The surface that this minibinder covered was a mostly helical patch on an OmpR/PhoB-type domain-containing protein from unclassified Candidatus Peregrinibacteria. The binder, 63 residues long, lay against it with its first and third helices. All structures and binding effects described here came from computation, not experiment.

Target sequence: MIATHQATPKEFLIKNVRAASPPASRVEANTFTVECGHLKIDMLTRRFFVGSNFIFLRNKEFSLITYFVKNIGRVVSRTQILEEVWDRNIFCPTNTVDVHVSSLRRKIKKHLKHDLIKTVHCVGYIFEI

Starting binder sequence: MSEKETEEIMETVYDYLEMALEAESSKEAEEYLKMAEEIAKNLDEEDKETFYYLFEKIKKYRQ

The two are predicted to dock like this:
């Protein structure tokens, strides 16, 4: 795996580029960027940053953090995560959610002092800044 | 062990854990779990704790 930090133009610095930006064709040559606290998500290139650090994510890890940000502050069950992130592959055991959350949580934690993804015992997970 | 080496090991460990979940038989799953555990020997204590938490859950699932 070869992951290189790619400095993206100023779009990564603007949290509401998606919300207030013109149609993708105008801004796009660059990115659709979502910012959430110290996190930056480039939806076009599927790149993830914590602060200024590029963090390599696997496909499911990227989809997972995107889902968590979309549901910030709301408890989501393992079944909901499986349905939405694994896209109707409901025959996968929910344990696969725990494996991917563990990997994602570990990658974020190495760059922040805070655990942004918290386990809600017997229910699921909650993402909080 | 360098941070880059640790990240590579953890990626491999997570791969084997997923393979154990996707395995067609309990015997095949046990082989992947064994591979993951062998590689996990090189992890620091914090990462080993994370590994064994998942390892035991998966092992119980595949019984």
């Amino acid at each position: 795996m070869i992951a290189t930090h790619q400095a993206t133009p100023k779009e990564f610095l603007i949290k509401n580029v998606r919300a207030a930006s013109p149609p993708a064709s105008r801004v796009e040559a660059n990115t659709f960027t979502v910012e959430c606290g110290h996190l930056k998500i480039d939806m076009l290139t599927r790149r993830f940053f914590v602060g200024s650090n590029f963090i390599f994510l696997r496909n499911k890890e990227f989809s997972l953090i995107t889902y968590f940000v979309k549901n910030i502050g709301r408890v989501v069950s393992r079944t909901q995560i499986l349905e939405e992130v694994w896209d109707r592959n409901i025959f996968c055991p929910t344990n696969t959610v725990d494996v991917h959350v563990s990997s994602l949580r570990r990658k974020i934690k190495k760059h922040l002092k805070h655990d942004l993804i918290k386990t809600v015992h017997c229910v699921g997970y909650i993402f909080e800044i | 062990m360098s941070e880059k080496e640790t990240e590579e090991i953890m990626e491999t460990v997570y791969d084997y854990l997923e393979m154990a979940l996707e395995a067609e038989s309990s015997k095949e799953a046990e082989e992947y779990l064994k591979m993951a555990e062998e590689i996990a020997k090189n992890l620091d204590e914090e990462d080993k704790e994370t590994f064994y938490y998942l390892f035991e859950k998966i092992k119980k699932y595949r019984q």

Each round tested a binder mutation against the reference, meaning the best design up to that point, which at first was the starting binder.

Following Y14I, in helix 1, the binder was predicted to bind the target more weakly. The tyrosine had rested against the target's S102 and S103 and hydrogen-bonded to S102, including its backbone. The variant could not be placed with confidence, but isoleucine has neither the ring nor the hydroxyl, which probably explains the loss.

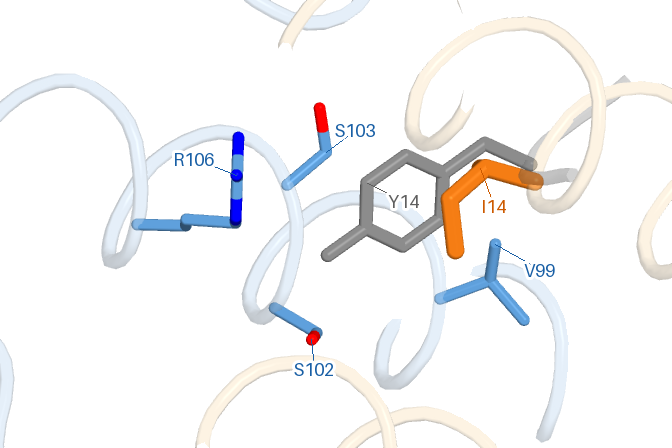
Y14I overlaid on the earlier pose, with the old side chain in gray, the new one in orange and the target's V99, S102, S103 and R106 in blue. Each close-up shows one of several predicted models, with close polar atoms joined by dashes; the text goes by what most predictions agree on, which may be fewer bonds.

With E18P, one turn further along, computed binding came out far weaker than for the reference. The glutamate had hydrogen-bonded to the target's T96 and leaned on H100. No reliable pose emerged; proline cannot make that side-chain bond and may also have distorted the helix.

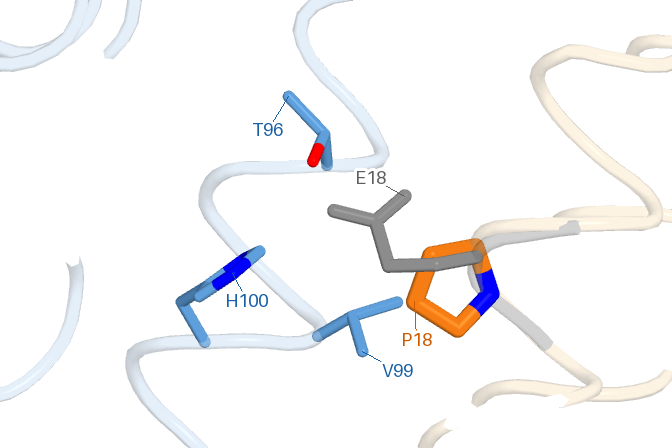
E18P overlaid on the earlier pose, beside the target's T96, V99 and H100.

The predicted affinity of the L54A variant seemed about the same as that of the reference. This helix 3 leucine had covered the target's D98, V99 and S102, whereas the alanine met the target's F12 in a different pose. The tie therefore did not show that leucine was dispensable in the original arrangement, and the reference was kept.

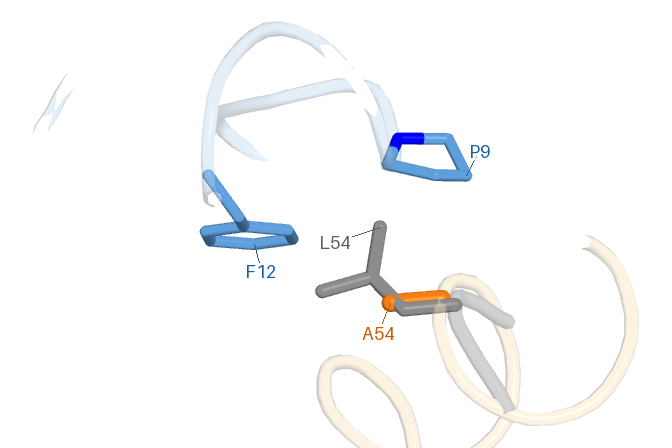
L54A near the target's P9 and F12, with the old binder overlaid on the new pose.

Following E18K, modelled binding was much weaker, and the binder's placement became uncertain. Lysine reverses the charge and cannot accept a hydrogen bond, so it was probably a poor substitute for glutamate beside the target's T96 and H100.

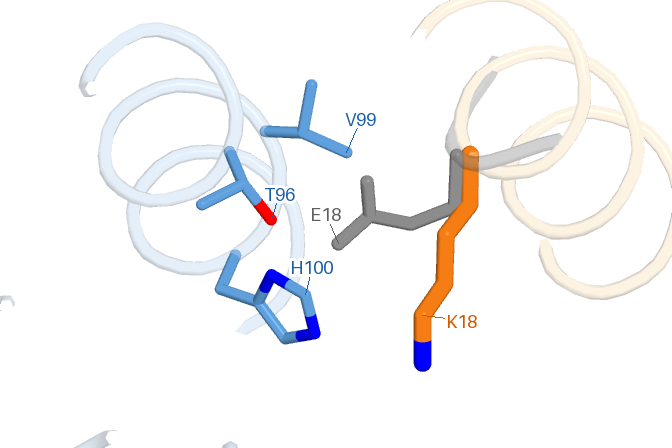
E18K overlaid on the earlier pose, with the target's T96, V99 and H100.

With E18R, predicted binding also fell far below the reference, again without a trustworthy pose. Together with the lysine result, this suggested that the site by the target's T96 and H100 disfavored long, positive side chains.

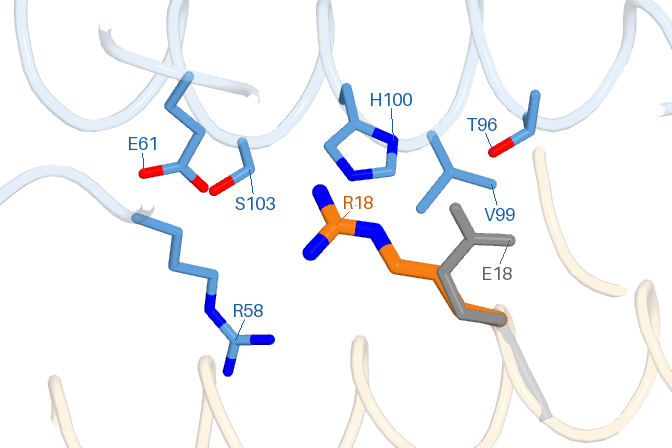
E18R overlaid on the earlier pose, among target residues including R58, T96 and H100.

The E11M variant appeared to have lower computed affinity than the reference. In helix 1, E11 had formed salt bridges with the target's R58 and K107 and a backbone hydrogen bond to R58, although it sat near the target's like-charged E61. The variant's position was unresolved, but losing the salt bridges plausibly cost more than a neutral methionine gained by easing repulsion.

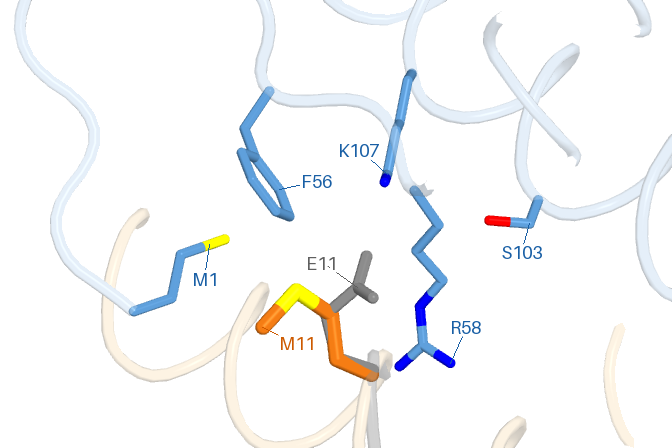
E11M overlaid on the earlier pose, near target residues including R58, S103 and K107.

Following I58W, in helix 3, the binder was expected to bind about as strongly as before. The isoleucine had only grazed the target's N95 and V99. The bulky tryptophan found no lasting contact and the pose changed, so the mutation offered no evident benefit and was not kept.

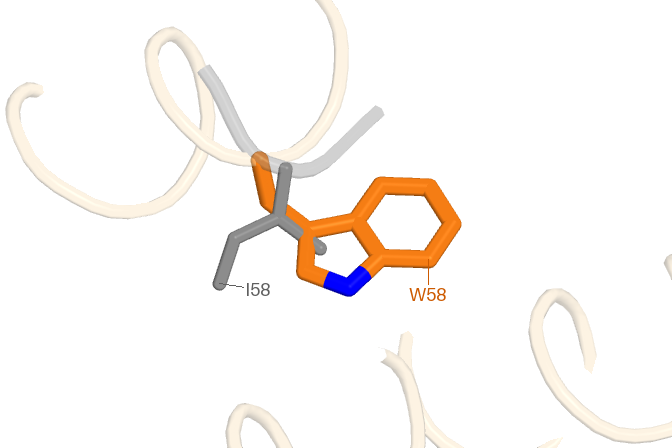
I58W with the old binder overlaid on the new pose and no target residue close enough to show.

With E18Q, modelled binding came out stronger than for the reference. Glutamine preserved the hydrogen bond to the target's T96, though the contact with H100 disappeared, as did the backbone bond from the binder's E11 to the target's R58. The contacts thus did not explain the gain. One inference that fits all the residues tried here is that the site suited a medium-length hydrogen-bond acceptor, preferably uncharged, since a neutral group costs less to strip of water. The E18Q variant became the reference.

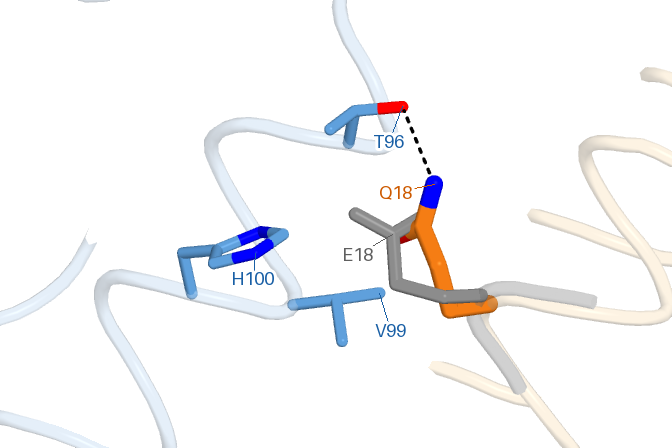
E18Q beside the target's T96, V99 and H100.

For I58V, predicted affinity was seemingly far below that of the new reference, and no dependable pose was found. Isoleucine's light touch on the target's N95 and V99 hardly accounted for so large an effect from removing one carbon.

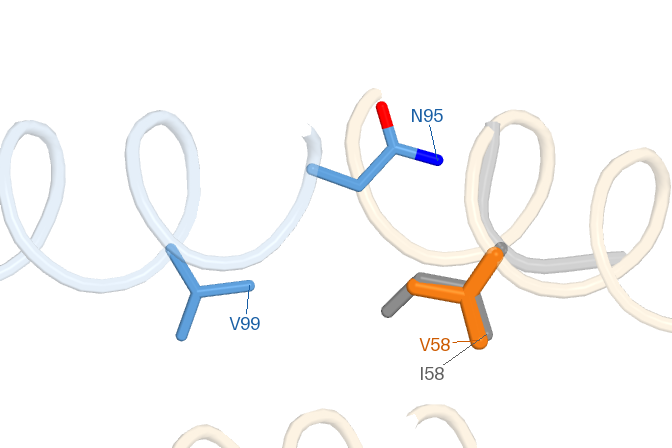
I58V with the target's N95 and V99.

Following T50Y, in helix 3, the binder was predicted to bind much more weakly. The threonine had just brushed the target's S102. The variant could not be positioned reliably, perhaps because there was too little room for an aromatic ring.

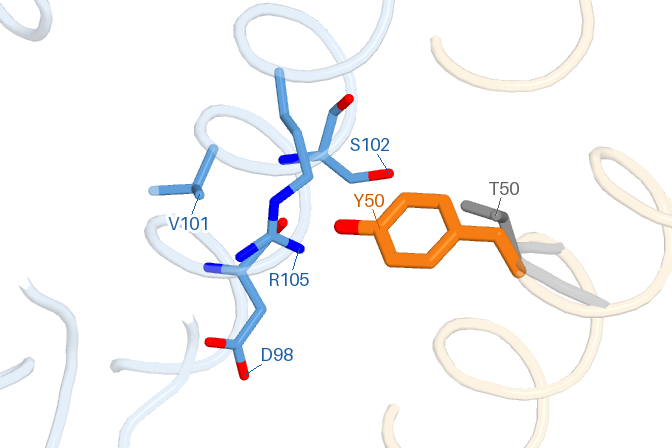
T50Y overlaid on the earlier pose, with the target's D98, V101, S102 and R105.

With E11D, computed binding was stronger than for the reference. Aspartate kept the salt bridges to the target's R58 and K107, nestled against R58 and restored the backbone hydrogen bond to it, despite lying near the target's E61. Further along, the binder's L17 and Q18 settled against the target's V99 and H100, respectively, while Y14 lost its bond to the target's S102 backbone. The shorter acid may have let helix 1 sit closer while retaining the charge that methionine lacked. E11D was carried forward with E18Q.

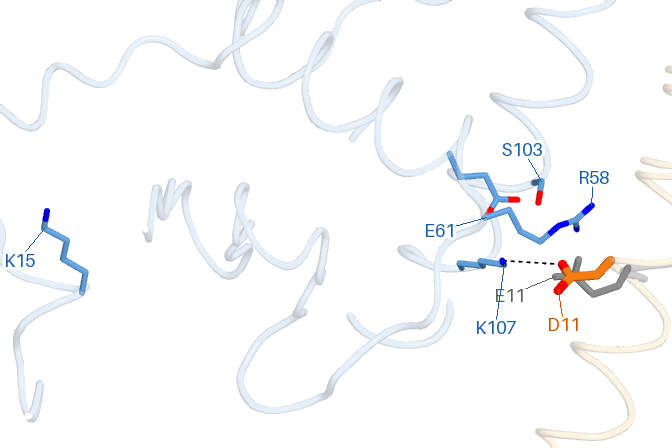
E11D among target residues including R58, E61 and K107.

The E22Q variant's modelled affinity appeared far lower than that of the reference, and its pose was uncertain. This helix 1 glutamate had no persistent contact with the target, so the contacts left the drop unexplained. The same exchange that had helped at position 18 did not transfer one turn along.

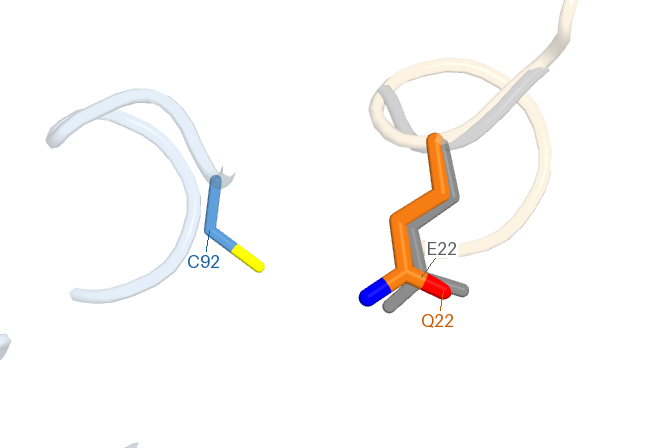
E22Q overlaid on the earlier pose, near the target's C92.

Following E7G, early in helix 1, predicted binding weakened greatly. The glutamate had made a salt bridge with the target's R106 and lain against K110, whereas glycine scarcely reached R106. The binder's Y14 regained its bond to the target's S102 backbone, but D11 lost its backbone bond to the target's R58, and L17 left the target's V99. Removing the acid probably loosened an anchor, and flexible glycine may have weakened the helix too.

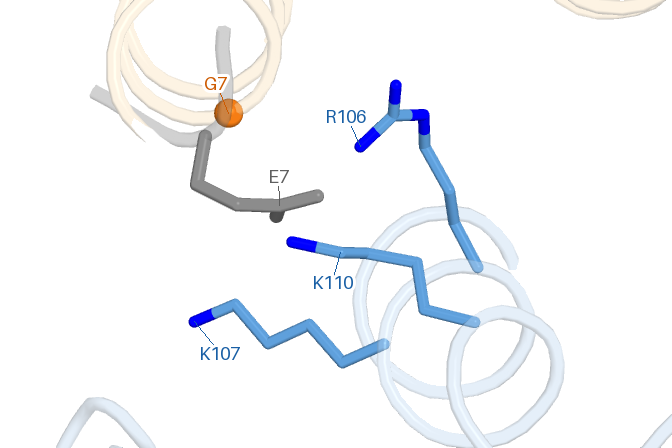
E7G facing the target's R106, K107 and K110.

With K57S, in helix 3, binding was predicted to be stronger than for the reference. Lysine had formed a salt bridge with the target's D98 but also sat near the target's positive R78. Serine gave up both and hydrogen-bonded to the target's N95 through its side chain and backbone, while the binder's Y14 recovered its bond to the target's S102 backbone. A salt bridge burdened by nearby repulsion was apparently worth less than these short polar links. K57S joined E11D and E18Q in the reference.

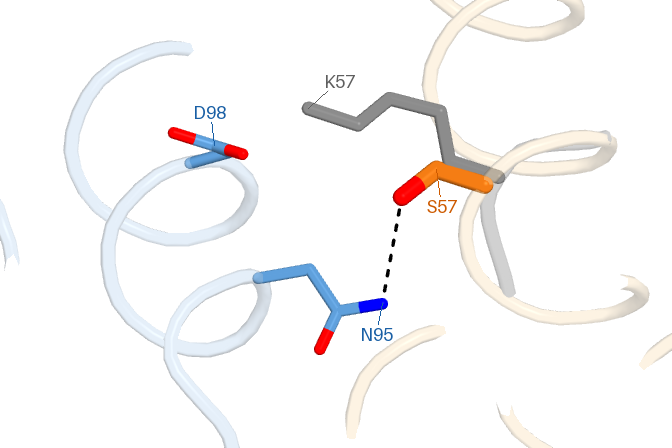
K57S beside the target's N95 and D98.

The computed affinity of the S26K variant seemed to match that of the reference. Neither serine nor lysine engaged the target steadily from this helix 2 position, consistent with a site outside the interface. The reference stayed unchanged.

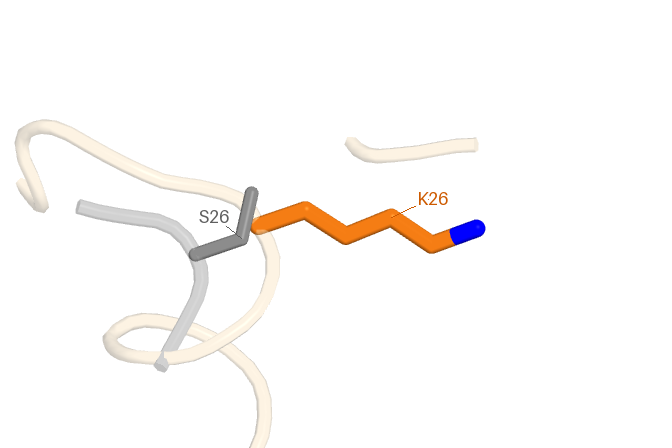
S26K, with no target residue near enough to be drawn.

Following E31M, also in helix 2, the binder was expected to bind more weakly. Neither side chain maintained contact with the target, so any cause was presumably indirect, such as a change in the binder's charge or stability.

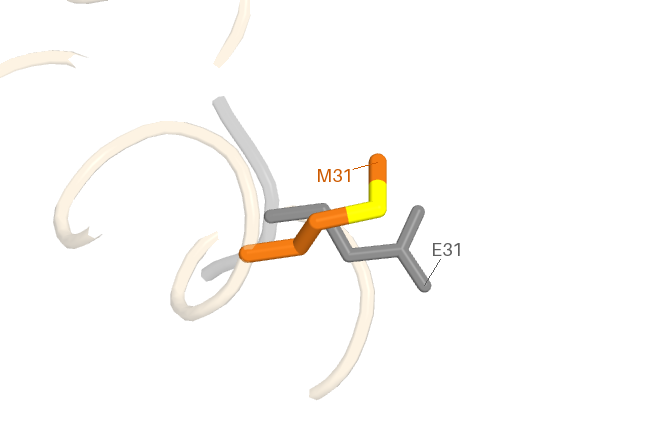
E31M, with no target residue within drawing range.

With I58V, now tested on the reference carrying E11D/E18Q/K57S, modelled binding again came out far weaker. Valine still skimmed the target's N95 but no longer reached V99. That was a small loss for such a large effect, and isoleucine may also have helped hold the binder's helices in place.

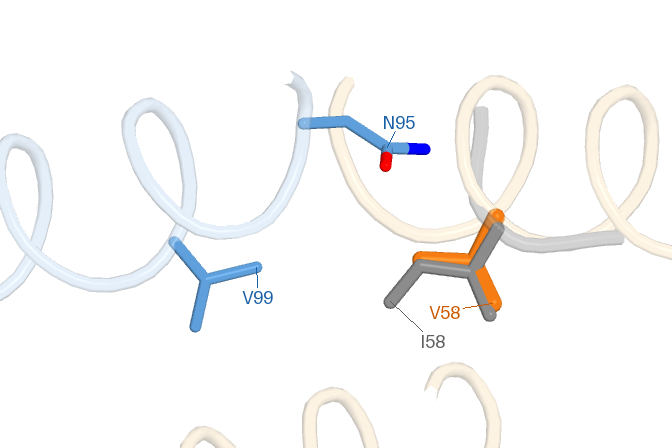
I58V next to the target's N95 and V99.

For K60R, predicted affinity appeared about equal to that of the reference. The swap preserved the positive charge at a helix 3 position where neither residue held on to the target, and it was not adopted.

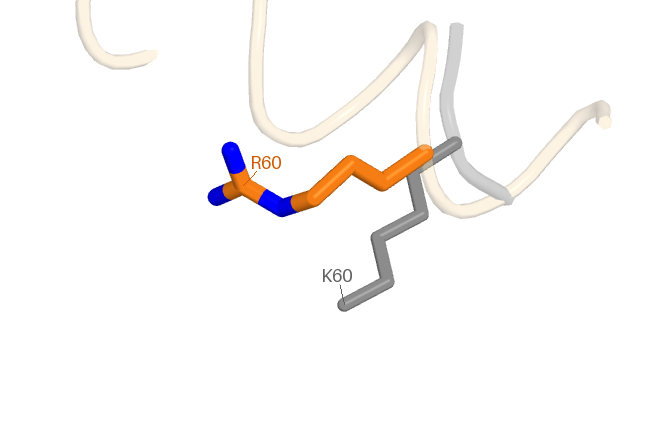
K60R, with no target residue close enough to appear.

The best design overall was E11D/E18Q/K57S, which had a confidently modelled interface and was predicted to bind far more strongly than the starting binder.

Final binder sequence: MSEKETEEIMDTVYDYLQMALEAESSKEAEEYLKMAEEIAKNLDEEDKETFYYLFESIKKYRQ

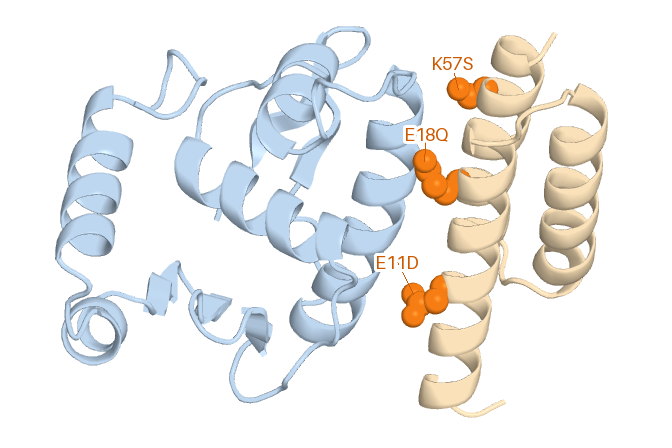
The whole final complex, with the target in pale blue, the binder in pale orange and the side chains that differ from the start as orange spheres.

For this target, the predictions favored acidic side chains facing its basic residues. The binder's E7 paired with the target's R106 and K110, and D11 with R58 and K107, where aspartate did better than glutamate. The binder's E3, D15, E46 and D47 added salt bridges to the target's K110, R58, K109 and R106, respectively, although those positions were never varied.

Along the rest of the patch, the predictions favored uncharged side chains of suitable size. These were tyrosine at binder position 14, against the target's V99, S102 and S103; glutamine at 18, which in the final model rested on T96 and H100 without its earlier hydrogen bond; and a small polar serine at 57, bonded to N95. The binder's M10, L17, L21, L54 and Y61 supplied further packing along the target from P93 to R106.

The predictions argued against removing the acids at binder positions 7 and 11, replacing Y14 with isoleucine, putting proline or a positive residue at 18, placing a large ring at 50 and shortening I58 to valine. They also favored keeping the binder's E22 and E31, even though neither made steady contact with the target.